User: The target is the RGS domain of mouse G protein-coupled receptor kinase 3: TFDKIFNQKIGFLLFKDFCLNEIGEAVPQVKFYEEIKEYEKLDNEEDRLRRSRQMYDAYIMRELLSSTHQFSKQAVEHVQSHLSKKQVTATLFQPYIEEICESLRGDIFQKFMESDKFTRFC

The starting nanobody, numbered sequentially along its chain, is: QVQLVESGGGVVQPGRSLRLSCAASGFTSGIVLMGWYRQAPGKQRELVARIFIKNGEINYADSVKGRFTISRDNSKNTMYLQMNSLKPEDTAVYYCAALVLTEDGLLSEHWGQGTQVTVSS

Backbone model:
Amino acid sequence: TFDKIFNQKIGFLLFKDFCLNEIGEAVPQVKFYEEIKEYEKLDNEEDRLRRSRQMYDAYIMRELLSSTHQFSKQAVEHVQSHLSKKQVTATLFQPYIEEICESLRGDIFQKFMESDKFTRFC
Amino acid sequence: QVQLVESGGGVVQPGRSLRLSCAASGFTSGIVLMGWYRQAPGKQRELVARIFIKNGEINYADSVKGRFTISRDNSKNTMYLQMNSLKPEDTAVYYCAALVLTEDGLLSEHWGQGTQVTVSS
């Protein structure tokens, strides 16, 4: 299933390569997901503050300026409120993780399951 | 806080025109773009037109190009949407929106309450 594949390092890497190099779809979502997972590993507030601002600028601000409204208002407001108060916990981007996974679980994951990369993994 | 008030909606026959207005008040110096969105019953809200305040760049949805014109009054913090050659599929609640860049470098979205546009015979 999606959760089993996505939670395995090799499974995720194959899915990422499929998105980036074979179909060219969901590239920003997969990159943002990966950066959120690296953000969660940071162990001090100074690094989290610096990194979260870089990620906000690269992914959240860019998406707002594009006017696509890909992510919910609640996710955007959660991150903005915490950044405004400099409350940068390891779980700052959790609402985005949830929405990215829901977005990927559909057609894109189905295409991956039908691909040679998935067959090799299994 | 930025406050946005729409006006100018109504009921019109196909082929007619309406002009929507959006007045911005409050802290308006941080507005970086303003736009019109619409939402028909049972559908997701979609961008209709937007204008970037600093450079004047304008973007339209394909479905309204050539029929709708967005403009702004430099002196009044008011944005307009001239809607010509209206079609029944333009029926929706129209919302004014603004993106504000705050002093801490975050973007804040602000929305009006919406104004109904109905195009019917």

Reply: All structures and binding effects here are computed predictions, not measurements.

User: The first mutant carries L99Y and S108I. The nanobody's Leu99 rests against target Leu64 and Leu65, while Ser108 has no stable partner. What happens?

Reply: Predicted affinity increases, and this becomes the current lead. Tyr99 only grazes target Leu64 and His69, and Ile108 brushes Gln80. Framework Leu47 gains packing and a backbone hydrogen bond with target Ser67, while other bonds to Ser67 and Ser84 disappear. The benefit may come from the interface resettling.

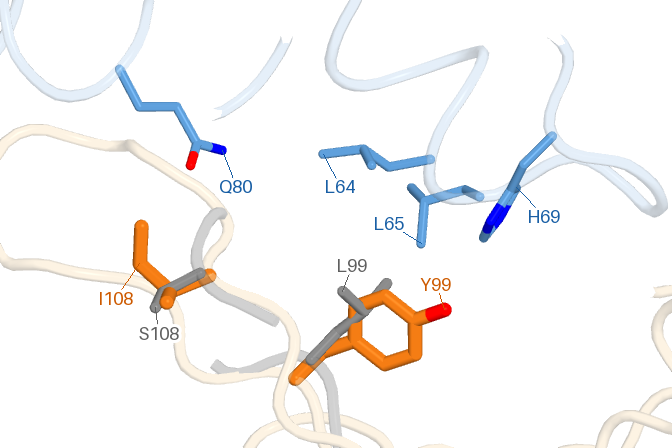
L99Y and S108I are shown with old side chains gray, new ones orange, and target Leu64, Leu65, His69 and Q80's side chain blue. The close-ups each come from a single predicted structure, whose polar contacts are dashed; the text goes by what most predictions agree on, which may be fewer bonds.

User: What about L106F with I108S? Leu106 sits against target Tyr56, Gln80, Leu83 and Ser84, and Ile108 brushes Gln80.

Reply: The predicted effect is negative. Phe106 keeps those partners and adds target Arg53, but Ser108 loses contact and framework Leu47 loses its backbone bond. The larger ring may shift the nanobody, or Ile108 may be missed.

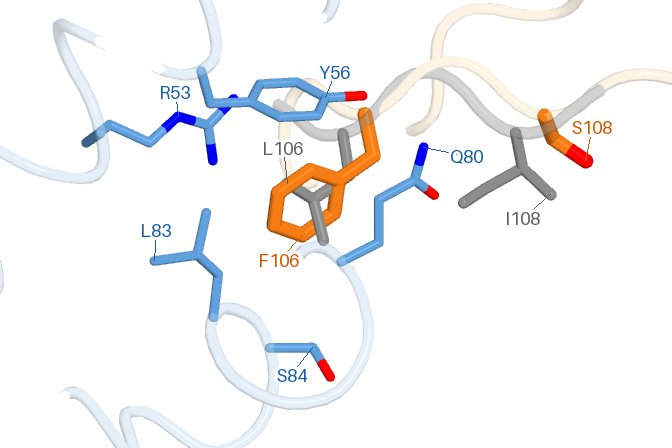
L106F and I108S appear beside target Arg53, Tyr56, Gln80, Leu83 and Ser84.

User: And Y99N with L106I? Tyr99 grazes target Leu64 and His69, and Leu106 covers the patch around Tyr56 and Leu83.

Reply: Predicted affinity decreases. Asn99 finds no partner, and Ile106 trades target Gln80 and Ser84 for Arg53. Its neighbor Leu107 loses its backbone bond to target Gln80, so isoleucine's different branching may displace the CDR3 loop.

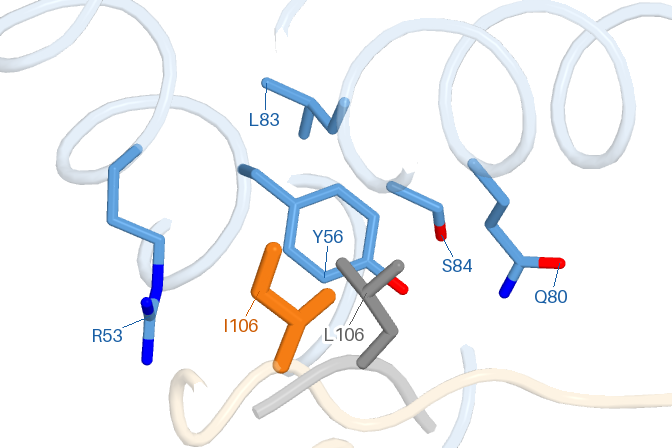
L106I is shown among target Arg53, Tyr56, Gln80, Leu83 and Ser84.

User: How do Y99D and D104T fare? Tyr99 lightly touches target Leu64 and His69, and the backbone of Asp104 hydrogen-bonds to target Arg53.

Reply: They are predicted to be very harmful. No reliable bound structure emerges, so new contacts are unknown. Burying a charge beside the target's leucines is a plausible cost.

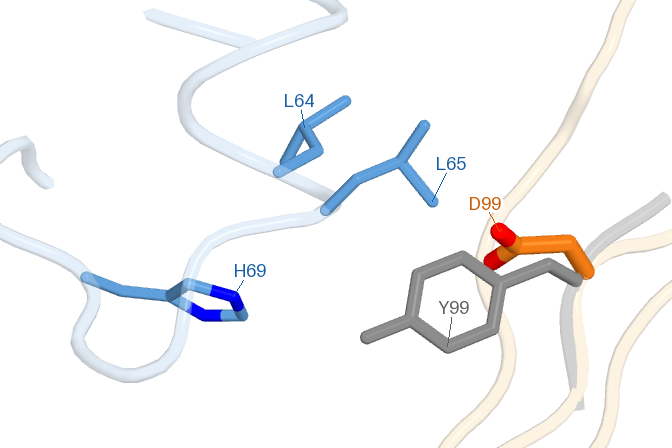
Y99D is overlaid on the current lead's pose near target Leu64, Leu65 and His69.

User: Consider R50Q and L107R. Arg50 hydrogen-bonds to the backbone of target Leu65. Leu107 lies against target Met61, Leu64 and Leu65, with its backbone bonded to Tyr56 and Gln80.

Reply: Predicted affinity decreases sharply, and the nanobody cannot be placed with confidence. Arginine probably suits the greasy surface under Leu107 poorly, though R50Q may contribute.

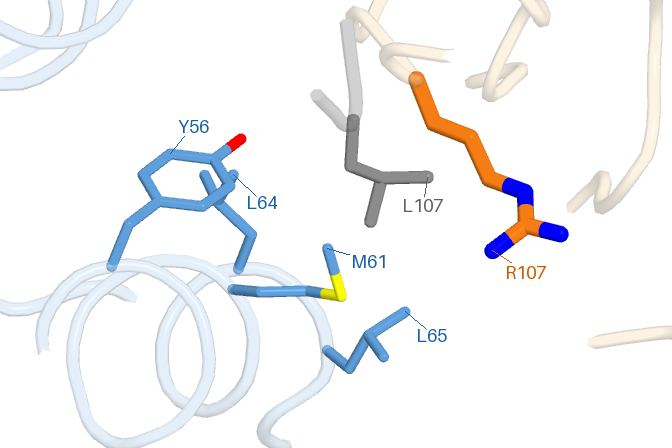
L107R is overlaid on the current lead's pose near target Tyr56, Met61, Leu64 and Leu65.

User: What about G105I with L106F? Gly105 bonds through its backbone to target Arg53, and Leu106 occupies the target's Tyr56 and Leu83 patch.

Reply: The predicted effect is strongly negative, with no dependable model of the complex. The earlier Phe106 mutant suffers less, suggesting that bulky isoleucine at 105 adds strain.

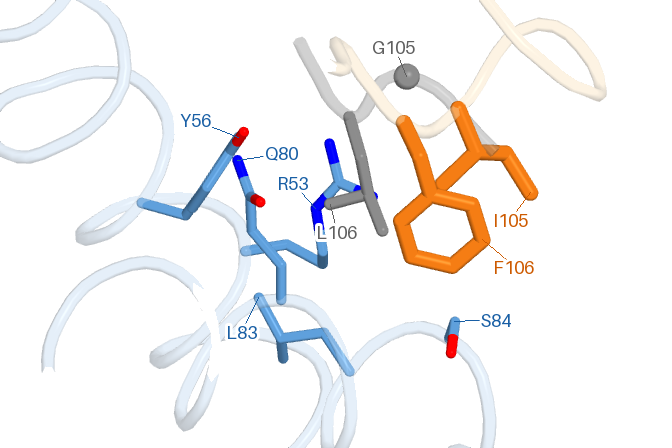
G105I and L106F are overlaid on the current lead's pose near target Arg53, Tyr56 and Leu83.

User: And L33Y, Y99L and L101R? The old contacts are all faint: Leu33 with target Leu65, Tyr99 with target Leu64 and His69, and Leu101 with target Met61.

Reply: The combination is predicted to be harmless but no better, so the current lead stays. Tyr33 meets target Leu65, Leu99 meets target Met61, and Arg101 has no lasting contact. Framework gains at target His69 and Gln70 may offset contacts lost by the nanobody's Leu107.

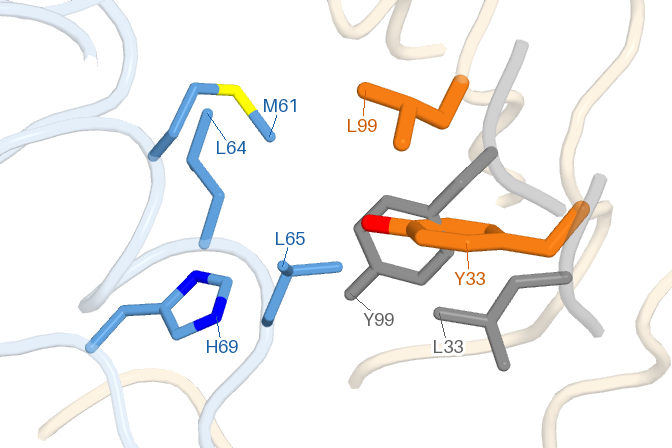
Y99L and L33Y appear with target Met61, Leu64, Leu65 and His69.

User: What do R50L, I108H and E109V do? Arg50 bonds to target Leu65, Ile108 brushes target Gln80, and Glu109 leans on target Leu64.

Reply: Predicted affinity is about unchanged, and the edits are not kept. Leu50 loses the bond, His108 packs against and hydrogen-bonds to target Gln80, and Val109 retains the Leu64 contact. Framework Tyr37 also bonds to target Ser66, so gains and losses may cancel.

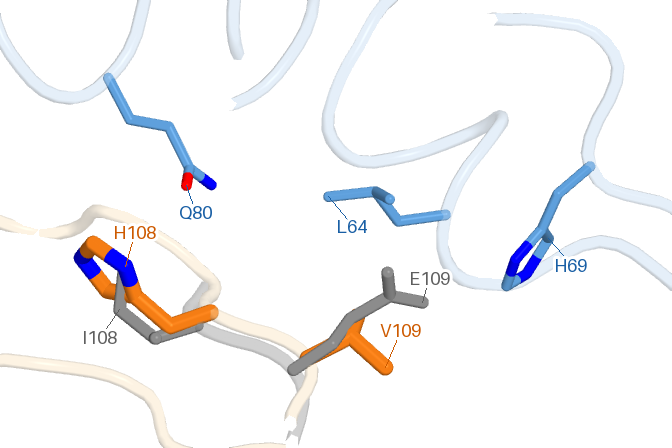
E109V and I108H appear with target Leu64, His69 and Gln80.

User: How about L101R, G105A and E109F? Leu101 grazes target Met61, Gly105 bonds to target Arg53, and Glu109 leans on target Leu64.

Reply: This mutant is predicted to be helpful and becomes the current lead. Phe109 lies against target Leu64 and His69, and its backbone bonds to Gln80. Ala105 keeps its bond, and Arg101 has no stable partner. Tyr99 gains target Met61, while Leu106 and Leu107 shed some packing. An aromatic ring probably suits this partly nonpolar surface better than glutamate, although no mutant isolates that edit.

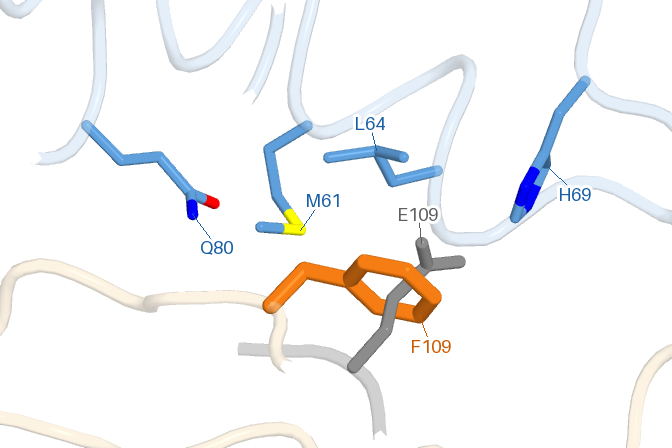
E109F is shown beside target Met61, Leu64, His69 and Gln80.

User: From that lead, what about R50F and L106S? Arg50 still bonds to target Leu65, and Leu106 now nestles against target Arg53, Tyr56 and Leu83.

Reply: Predicted affinity decreases greatly, leaving no trustworthy binding arrangement. Serine is probably too small and polar for this patch, and Phe50 may add its own cost.

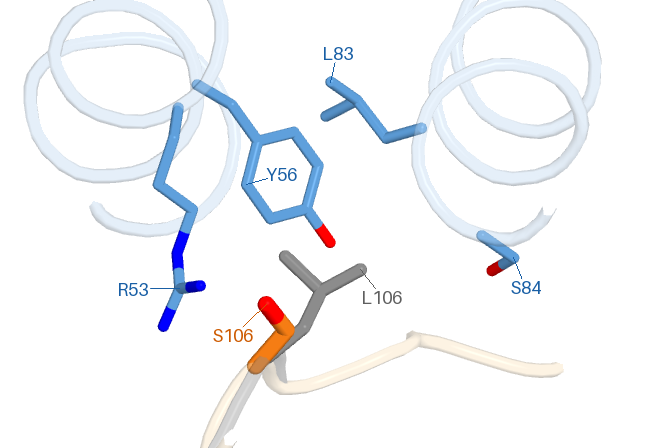
L106S is overlaid on the current lead's pose near target Arg53, Tyr56 and Leu83.

User: And Y99L with L106R? Tyr99 now covers target Met61, Leu64 and Leu65 and bonds to the Leu64 backbone. Leu106 touches target Arg53, Tyr56 and Leu83.

Reply: The pair is predicted to be very harmful, and its placement is uncertain. Arg106 may be repelled by target Arg53, while leucine lacks tyrosine's hydrogen-bonding hydroxyl.

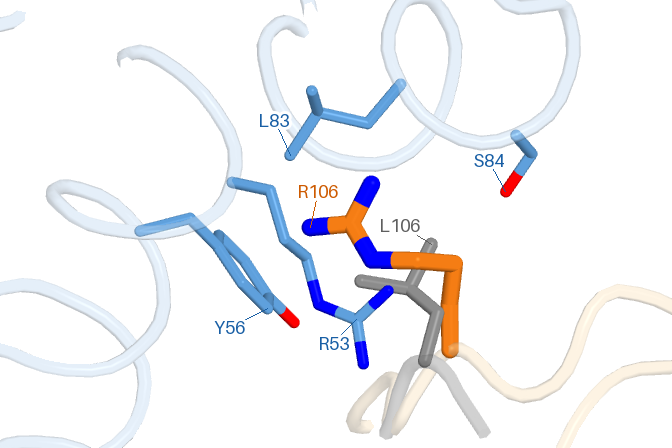
L106R is overlaid on the current lead's pose near target Arg53, Tyr56 and Leu83.

User: What of R50E, L106F and I108W? Arg50 bonds to target Leu65, Leu106 touches target Arg53, Tyr56 and Leu83, and Ile108 rests on target Gln80.

Reply: Their predicted effect is strongly negative. Trp108 spreads across target Tyr56, Gln80, Leu83 and Ser84, but Phe106 loses Leu83, Ala105 loses its bond to target Arg53, and Glu50 has no partner. The two large rings may compete for one patch.

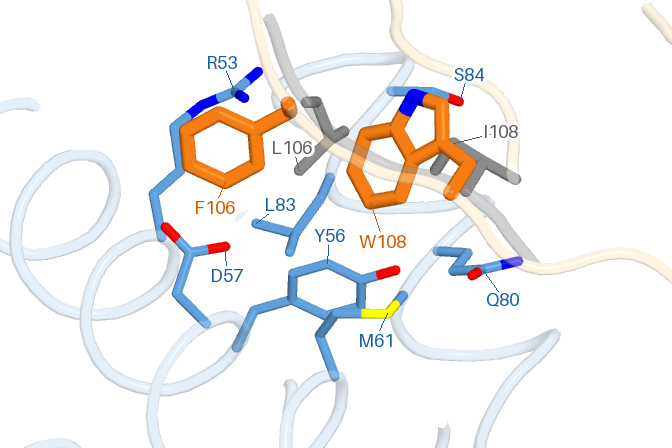
I108W and L106F appear with target Arg53, Tyr56, Gln80, Leu83 and Ser84.

User: How do Y99L and F109R fare? Tyr99 covers target Met61, Leu64 and Leu65, and Phe109 contacts target Leu64, His69 and Gln80.

Reply: Predicted affinity decreases steeply, with no credible complex to inspect. Removing both rings probably strips much of the cover from target Leu64.

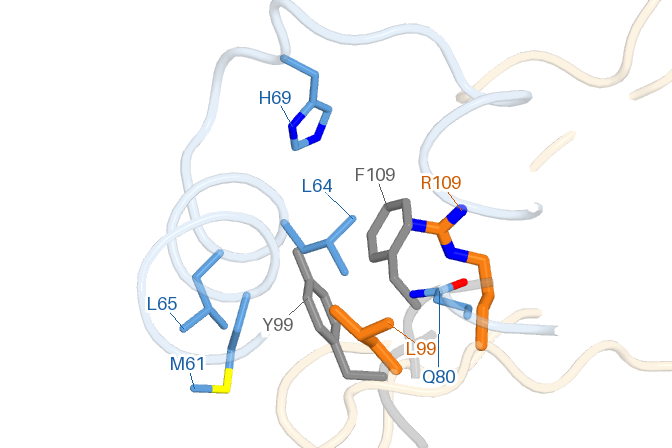
F109R and Y99L appear with target Met61, Leu64, Leu65, His69 and Gln80.

User: And L106R with L107W? Leu106 touches target Arg53, Tyr56 and Leu83, while Leu107 rests on target Met61 and bonds through its backbone to Tyr56.

Reply: These edits are predicted to be very harmful, and the binding geometry is unresolved. Positive charge near target Arg53 and excess bulk at 107 are both plausible causes.

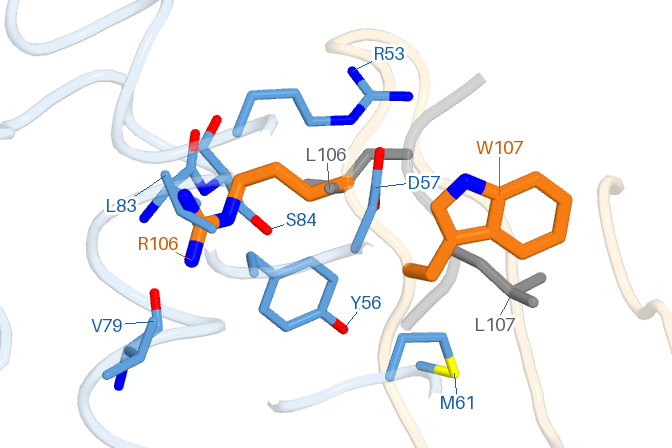
L107W and L106R are overlaid on the current lead's pose near target Arg53, Tyr56, Met61 and Leu83.

User: What about D104Y and L106D? The Asp104 backbone bonds to target Arg53, and Leu106 touches target Arg53, Tyr56 and Leu83.

Reply: The predicted effect is strongly negative. Asp106 forms a salt bridge with target Arg53, but the leucine's packing vanishes, as do the backbone bonds from nanobody positions 104 and 105. The charge pair apparently cannot repay those losses.

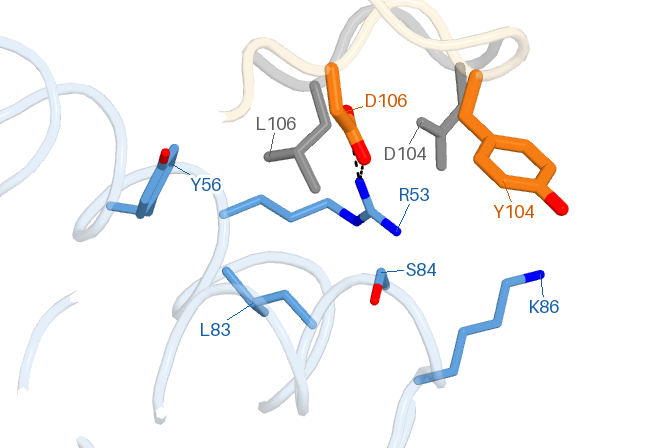
L106D and D104Y appear with target Arg53, Tyr56, Leu83, Ser84 and Lys86.

User: And I108T with F109H? Ile108 rests on target Gln80, and Phe109 lies against target Leu64 and His69 while bonding to Gln80.

Reply: Predicted affinity decreases greatly. Thr108 and His109 keep those contacts except the one with target His69. Greater polarity may matter, but the contacts do not explain so large a drop.

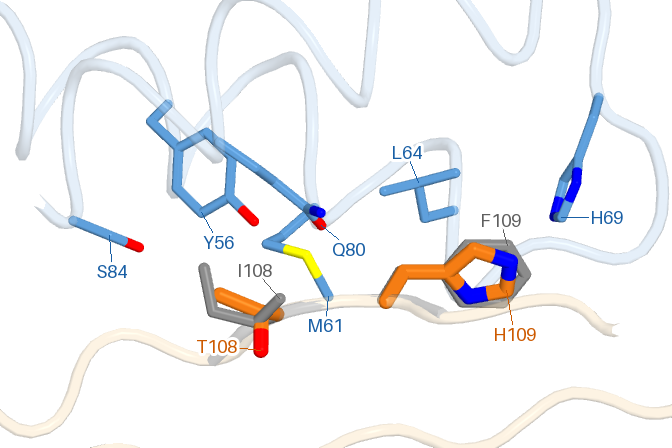
F109H and I108T appear with target Leu64, His69 and Gln80.

User: Which design is best overall, and what does this target want?

Reply: The best carries L99Y, L101R, G105A, S108I and E109F. It is predicted to be far better than the start, with moderate confidence in its interface: QVQLVESGGGVVQPGRSLRLSCAASGFTSGIVLMGWYRQAPGKQRELVARIFIKNGEINYADSVKGRFTISRDNSKNTMYLQMNSLKPEDTAVYYCAAYVRTEDALLIFHWGQGTQVTVSS

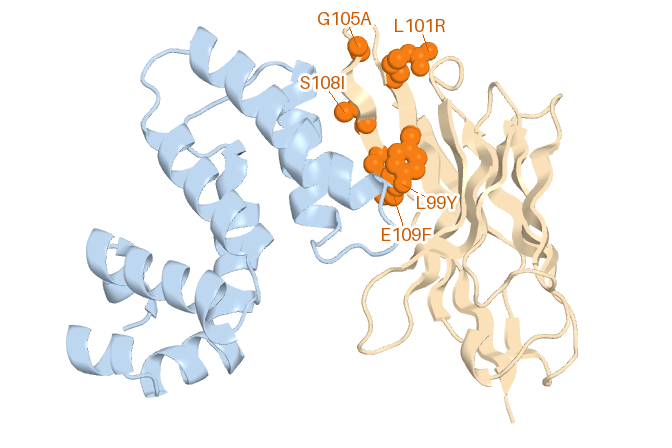
The whole complex shows the target in pale blue and the nanobody in pale orange, with side chains changed from the start as orange spheres.

The predictions favor a largely hydrophobic CDR3, though edits come in groups, so individual preferences are inferred. Aromatic Tyr99 and Phe109 cover the region around target Leu64. Leu106 fits target Arg53, Tyr56 and Leu83, and every mutant replacing it fares worse. Medium-sized nonpolar Leu107 and Ile108 meet target Met61 and Gln80, respectively. A small residue at 105 suits the loop, whose backbone bonds to target Arg53, Tyr56 and Gln80.

Framework Tyr37, Gln44, Arg45 and Leu47 support this along the target's Ser67 to Gln70 loop, and Trp111 rests on target Lys73 and Val76. The nanobody's Arg50 adds a hydrogen bond that appears replaceable in at least one combination.

The predictions disfavor charged residues at nanobody positions 99, 106 and 107, extra bulk at 105 through 107, and polar replacements for Phe109. Even a new salt bridge looks like a poor trade for the loop's packing and backbone bonds.